Shaping a nanobody for a DUF2911 protein

An arginine on one loop of the target, a DUF2911 domain-containing protein from Gemmatimonadota, meets the starting nanobody with both its charged side chain and its backbone. Other arginines and a hydrophobic patch lie nearby. All structures and binding outcomes here are computed, and none has been measured.

Target: MRLPSVVSVLALAATATTLHAQGPMRVAPSGRATTEVELTFVDSAARAAAQPAKIRIDYGQPHLRGRRLGTDSLVPYDKVWRTGANAPTTLTTDVDLVIGGANVPKGSYILQTIPGRTGWKLMIQRNGAQSQAAPSTAFDPAIDVARVDLRQMTLPLAVESLTFWLIPTLQPAGQTGAPRGELRLAWGTIGLATDWSVR

Starting nanobody: QVQLQESGGGLVQPGGSLRLSCAASGLTISGKDMSWYRQAPGKERELVATTFKINGGTQYADSVKGRFTISRDNAKNTVSLQMNSLKPEDTAVYYCNLDNIYSSSGDDYWGQGTQVTVSS

Computed backbone of the complex, before any changes:
């Protein structure tokens, strides 16, 4: 019977190489960008007892770089578009939401769109391997949580880089309605919006 | 290692033609958006033409539309720019670029450039 002769505890220390790089910088060609809203309790005791809840969108940020959006260009009409670059665009929410009239329970989701000449749809999909960059426009309840209309506007100045906003709408003083606001995105001269509210 | 290598530049008289080629190595250009940019002395680099992965769609700068044609050959892993009716204003260093918004690392690849000079 052969005994293992030595227990070598090779602690693989992850050496963090400190980067001291110098020199000119540039905007990353398709870096990550984020937008986030914090929600807190009205009651001061509840607020003191808990961290704020968050609604967050994390996305890859492509740039125009002289190109124009259109059906035979950066984003195809009537086909699913990643609505970002590289890793998927994600929505993470600590609270149950209503987005564009659709229920979106707390959790993590993939956001995609279907560009259209007469209107865009926002796709909200379960976060999983099969939900990334799926090419089909058919609704699949195993993947799709919701598909909602986006209000579209033409922007007066082109937005060079894809940008998302979560814009809270403050409630008037003395009112008790659920938190709400707009979800917006823009790229080029295309602006898109829908509503969000806490359920 | 991804590399883009341009070729086909040179000196040509006004009204002449040149064909630029960009050979890619380290990745397959199939499924990628590929572009040509140019930079004249003292000017910012500008987009000349793009070939999109989507149905082979193309875009051109207004200044070259009708004179230049971008094409790709996925089998040879190359992108080309046919430049006809060349003008002195087309004098620049021409760069091949790969910028696929679907790339997972945000990789943005450029060639070293090829000089095009349009002069009598």
């Amino acid at each position: 019977m052969r005994l293992p002769s030595v227990v070598s505890v090779l602690a693989l220390a992850a050496t963090a190489t400190t980067l001291h790089a110098q020199g000119p910088m540039r905007v990353a060609p398709s870096g990550r960008a984020t937008t986030e809203v914090e929600l807190t309790f009205v009651d001061s005791a509840a607020r003191a007892a808990a961290q704020p809840a968050k609604i967050r969108i994390d996305y890859g940020q492509p740039h125009l770089r002289g190109r124009r959006l259109g059906t035979d260009s950066l984003v195809p009409y009537d086909k699913v578009w990643r609505t970002g670059a590289n890793a998927p665009t994600t929505l993470t929410t600590d609270v149950d939401l209503v987005i564009g009239g659709a229920n979106v329970p707390k959790g993590s989701y993939i956001l995609q769109t279907i560009p259209g000449r007469t209107g865009w749809k926002l796709m909200i999909q379960r976060n999983g391997a099969q939900s990334q960059a799926a090419p089909s426009t058919a609704f699949d309840p195993a993947i799709d949580v919701a598909r909602v209309d986006l209000r579209q506007m033409t922007l007066p100045l082109a937005v060079e880089s894809l940008t998302f906003w979560l814009i809270p709408t403050l409630q008037p003083a003395g009112q008790t309605g659920a938190p709400r606001g707009e979800l917006r995105l823009a790229w080029g001269t295309i602006g898109l919006a829908t509503d969000w509210s806490v359920r | 290692q991804v590399q883009l290598q341009e070729s086909g530049g040179g000196l040509v008289q006004p009204g002449g033609s040149l064909r630029l080629s960009c050979a890619a190595s380290g990745l397959t250009i199939s499924g990628k958006d590929m572009s040509w940019y140019r930079q004249a002395p003292g000017k910012e680099r500008e987009l000349v033409a793009t070939t999109f992965k989507i149905n082979g769609g193309t875009q051109y700068a207004d200044s070259v539309k009708g004179r230049f044609t971008i094409s790709r050959d996925n089998a040879k892993n190359t992108v080309s720019l046919q430049m006809n009716s060349l003008k002195p204003e087309d004098t620049a260093v021409y760069y091949c670029n790969l910028d696929n918004i679907y790339s997972s690392s945000g990789d943005d690849y450029w060639g070293q450039g090829t000089q095009v000079t349009v002069s009598s």

Numbering runs sequentially along each chain. That arginine is the target's R65, which pairs with D99 and D108 in the binder's CDR3 loop. Each candidate makes swaps in the current lead, initially the starting nanobody, and replaces it only if predicted to be better.

What does T50->D + D99->N + D108->L do? In CDR2, T50 grazes target R67, while D99 forms salt bridges with target R65 and R67, and D108 with R26 and R65.

Prediction: The swaps are expected to hurt badly. No reliable pose emerges, probably because the arginines lose their acidic partners.

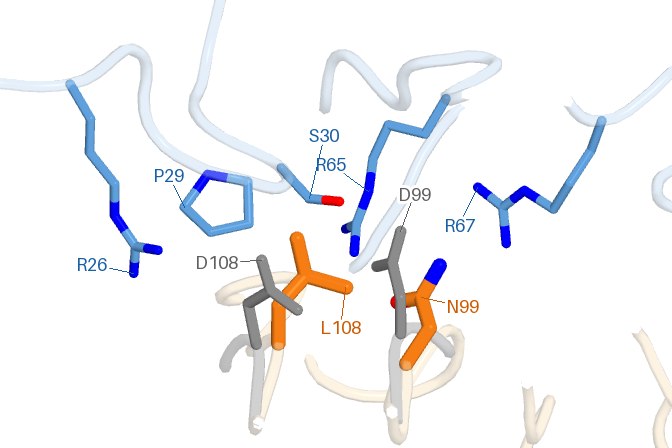
D99->N + D108->L on the earlier pose near target R26, R65 and R67, with old side chains gray, new ones orange and target residues blue. Here and below, any dashes link polar atoms that lie close in one sampled model; the text counts only contacts that most of the models share.

How about Y102->F + S103->D + S105->V in CDR3? Y102 rests against target W81, S103 shares a backbone hydrogen bond with target N86, and S105 brushes N86.

Prediction: This is expected to help, and becomes the current lead. F102 nestles among target P62, L74, W81 and W187 and bonds through its backbone to R82 and N86, while D103 and V105 make only glancing contact. Losing the hydroxyl plausibly lets the ring enter this hydrophobic pocket, though no swap is isolated.

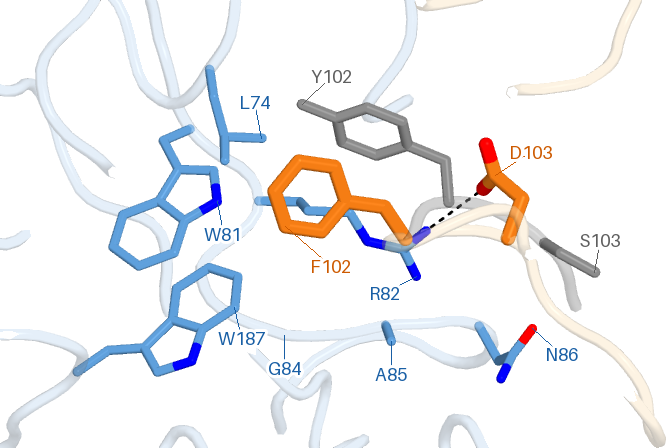
Y102->F + S103->D beside target L74, W81, N86 and W187.

What follows from I54->L + F102->L? In CDR2, I54 now has no lasting contact, while F102 occupies the pocket.

Prediction: The pair is expected to help and is carried forward. L102 keeps the pocket contacts. L54 lies against target S73 and P76, and binder L54, N55 and G57 gain hydrogen bonds along target D72 and S73. A better-seated CDR2 may be the reason, but either swap could contribute.

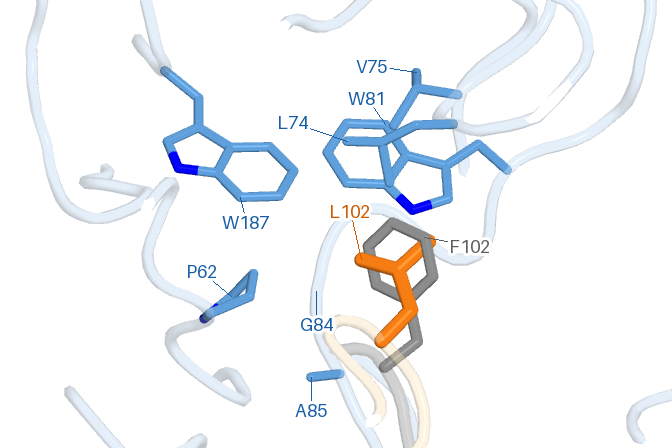
F102->L among target P62, L74, W81 and W187.

How does S35->D + F52->Q + S104->L fare? S35 in CDR1 skims target R67, F52 in CDR2 covers target R67, S73 and L74, and the S104 backbone bonds to target N86.

Prediction: It is expected to hurt greatly, leaving the binder's placement uncertain. Polar glutamine may be a poor substitute for the ring's broad packing surface.

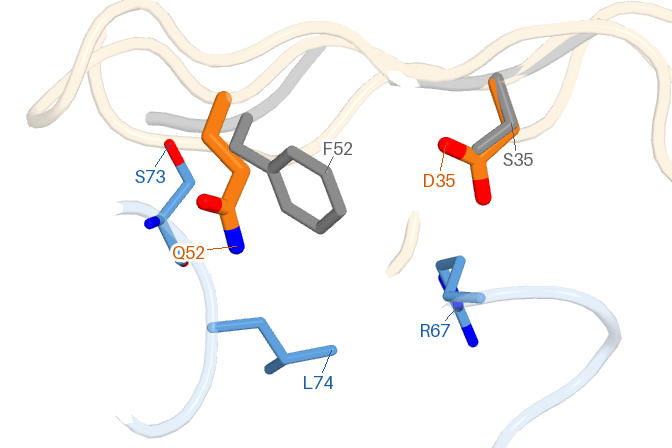
F52->Q + S35->D on the earlier pose, near target R67, S73 and L74.

What about N55->R + D99->R? N55 bonds to the backbone of target D72, and D99 pairs with target R65 and R67.

Prediction: These swaps are expected to hurt severely. No dependable pose forms, likely because R99 puts a positive charge between the target's arginines.

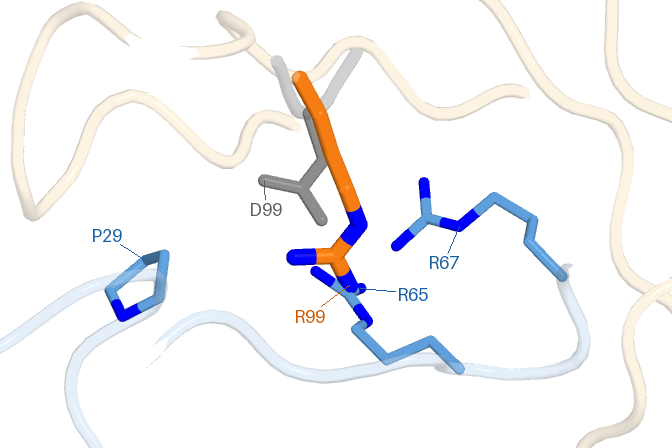
D99->R on the earlier pose, beside target R65 and R67.

What happens with V105->I + D107->Y? V105 hardly reaches target N86, while D107 forms a salt bridge with target R26.

Prediction: The pair is expected to hurt a lot. I105 stays peripheral, Y107 finds no stable partner, and the binder shifts, losing bonds to target D72 and S73 while gaining others at G66 and R68. The missing charge may prompt the move.

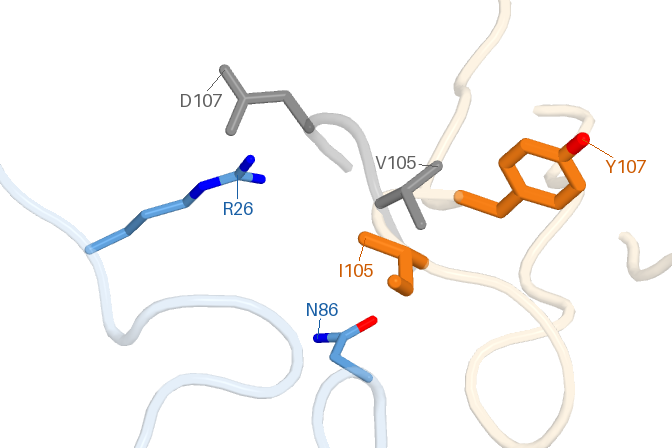
V105->I + D107->Y with target R26 and N86.

Where does Q59->Y + D99->E + S104->T land? Q59 in CDR2 leans on target R68 and bonds to its backbone, D99 bridges target R65 and R67, and S104 bonds to target N86.

Prediction: With no trustworthy pose, this candidate is expected to hurt sharply. Glutamate keeps the charge, so its length or the other swaps may be responsible.

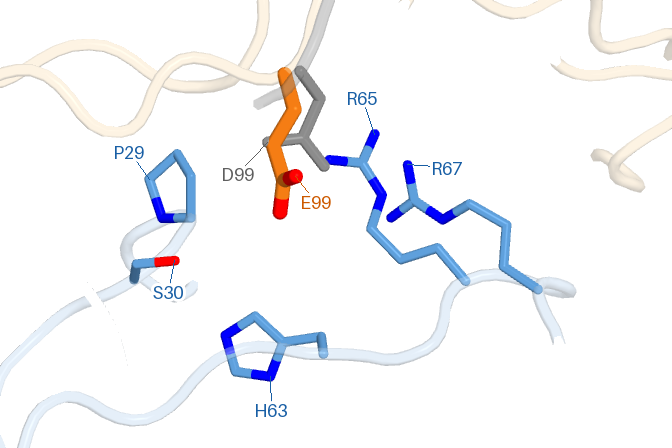
D99->E on the earlier pose, near target H63, R65 and R67.

And S35->T + Q59->K + D103->P? S35 and D103 lightly touch target R67 and N86 respectively, while Q59 holds target R68.

Prediction: The set is expected to hurt badly, and no clear pose results. Lysine could repel target R68, and proline could restrict the backbone beside L102.

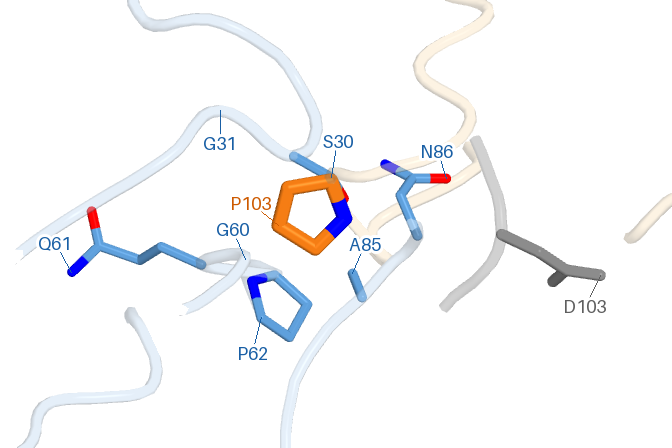
D103->P on the earlier pose, near target P62, A85 and N86.

What comes of S30->D + S104->D + V105->K? The binder's S30, in CDR1, has no lasting contact. The S104 backbone bonds to target N86, which V105 only brushes.

Prediction: The trio is expected to help and becomes the current lead. D104 keeps its backbone bond, rests on target P29 and adds hydrogen bonds to target S30 and N86. The K105 backbone also bonds to N86, binder N97 bonds to target R65, and D30 stays unengaged. The richer polar network probably explains the gain.

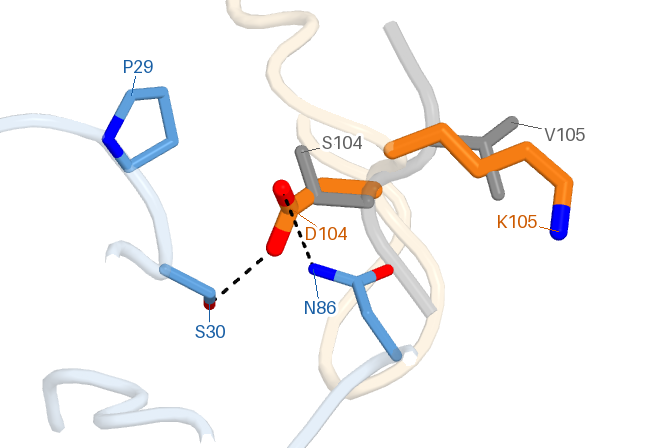
S104->D + V105->K beside target P29, S30 and N86.

How does D99->E + L102->F + D104->S compare? D99 pairs with target R65 and R67, L102 sits in the pocket, and D104 bonds to target S30 and N86.

Prediction: It is expected to hurt considerably. E99 retains the salt bridges, but the pose moves, F102 lacks the pocket contacts, and S104 only skims the target. Phenylalanine fitted earlier, so the combination may be at fault.

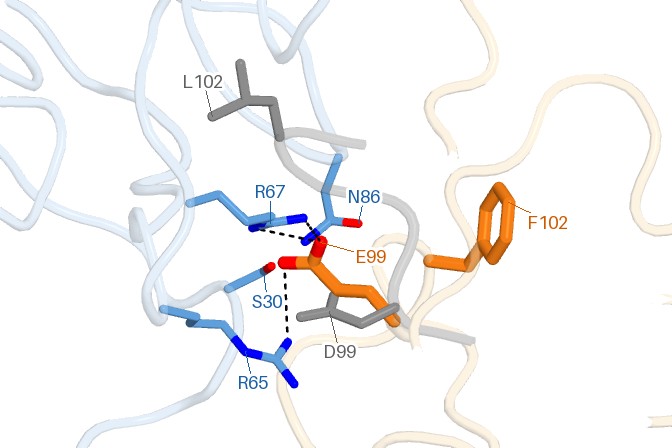
L102->F + D99->E near target R65, R67 and N86, with the old binder laid onto the new pose.

What does N55->T + I101->Y + L102->Y bring? N55 bonds to target D72, I101 touches target R67, and L102 meets target P62, L74 and W187.

Prediction: Together they are expected to hurt greatly. T55 finds target S73 and P76, and Y101 finds A85 and N86, but Y102 leaves the pocket, and binder L54 and G57 release S73. The pocket seems unsuited to a hydroxyl.

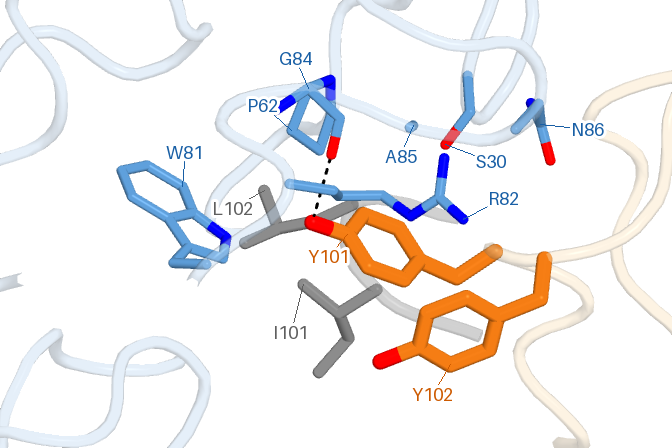
L102->Y + I101->Y near target W81, A85 and N86, with the old binder laid onto the new pose.

What of T50->N + F52->Y + D108->S? T50 grazes target R67, F52 covers target R67, S73 and L74, and D108 pairs with target R26 and R65.

Prediction: This candidate is expected to hurt severely and cannot be placed reliably. Lost salt bridges or a crowded hydroxyl at 52 could explain it.

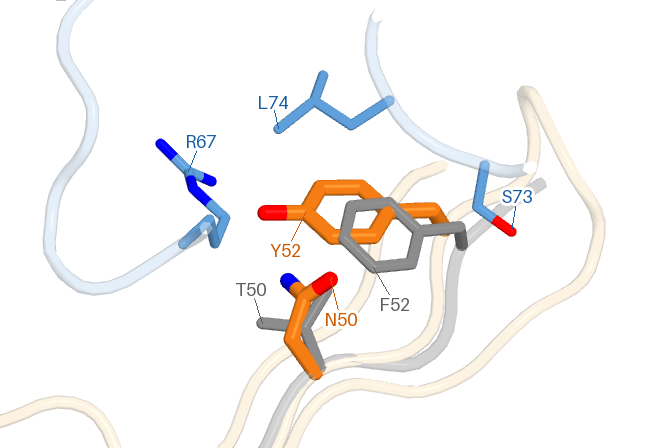
F52->Y + T50->N on the earlier pose, beside target R67, S73 and L74.

How about T50->I + D99->E + D108->Y? T50 lies just within reach of target R67, while the aspartates engage target R26, R65 and R67.

Prediction: The swaps are expected to hurt a great deal. I50 presses on target R67 and Y108 on target P29 and R65, but E99 bridges only to R65, and framework Y37 loses its bond to that arginine's backbone. Added packing apparently cannot replace charge pairing.

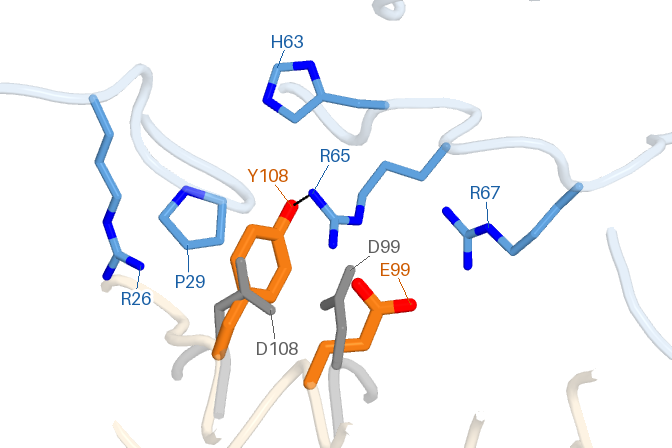
D108->Y + D99->E among target R26, P29, R65 and R67.

What happens with L54->T + L102->E + D104->R? L54 lies on target S73 and P76, L102 occupies the pocket, and D104 bonds to target S30 and N86.

Prediction: No convincing pose appears, and the set is expected to hurt badly. Burying glutamate would likely be costly, and arginine cannot accept hydrogen bonds as aspartate does.

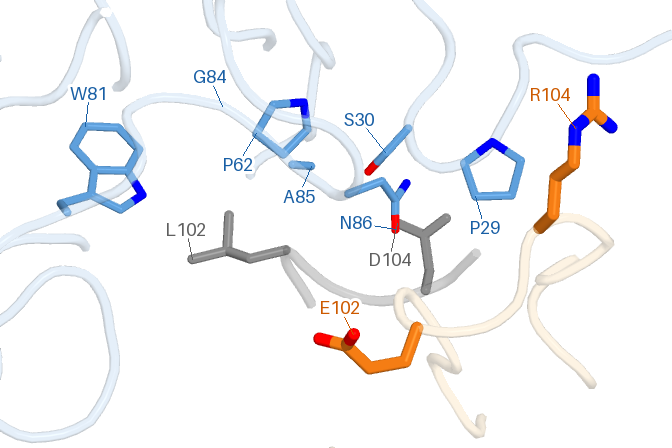
L102->E + D104->R on the earlier pose, near target S30, P62, W81 and N86.

How does F52->I + D104->S + K105->S fare? F52 spans target R67, S73 and L74, while D104 and K105 both bond to target N86.

Prediction: It is expected to hurt heavily. I52 misses target R67, the serines make only faint contact, and CDR2 loses its bonds to target S73, although binder G106 gains one to N86. Both loops seem to loosen.

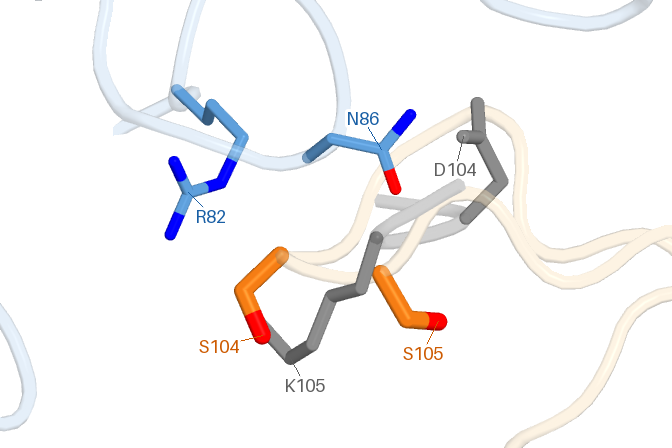
D104->S + K105->S near target R82 and N86, with the old binder laid onto the new pose.

What results from F52->Y + L54->G + D104->E? F52 and L54 both rest on target S73, and D104 sits against target P29, S30 and N86.

Prediction: The combination is expected to hurt greatly, with the pose unresolved. Glycine removes a packing surface, and the larger Y52 and E104 may fit poorly.

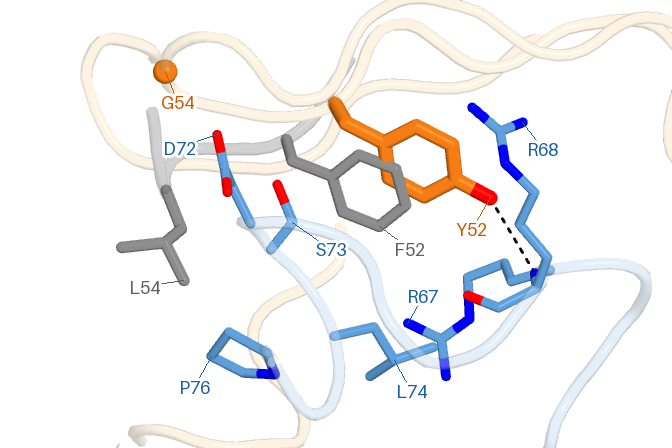
F52->Y + L54->G on the earlier pose, near target R67, S73, L74 and P76.

The best design overall carries S30->D + I54->L + Y102->L + S103->D + S104->D + S105->K. Together these swaps are expected to help greatly over the start, and the interface is modelled with confidence.

Final nanobody: QVQLQESGGGLVQPGGSLRLSCAASGLTIDGKDMSWYRQAPGKERELVATTFKLNGGTQYADSVKGRFTISRDNAKNTVSLQMNSLKPEDTAVYYCNLDNILDDKGDDYWGQGTQVTVSS

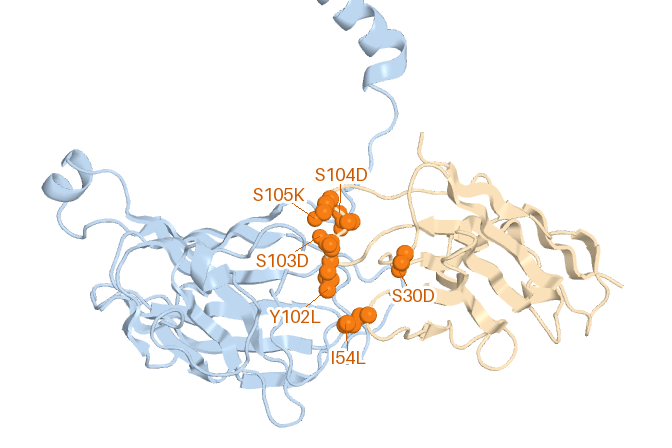
The final complex, with the target pale blue, the binder pale orange and side chains that differ from the start as orange spheres.

The predictions favor aspartates at binder positions 99 and 108, facing target R26, R65 and R67. They favor a nonpolar side chain at 102, leucine in the best design, against target P62, L74 and W187, and aspartate at 104 for target S30 and N86. In CDR2, they favor hydrophobic F52 and L54 around target S73, with polar N55 and Q59 bonding to the target's backbone.

Because swaps always come in groups, individual preferences remain inferences. Still, the predictions argue against neutralizing, reversing or lengthening those aspartates, putting a polar group at 102, replacing F52, or bringing positive charge up to the target's arginines.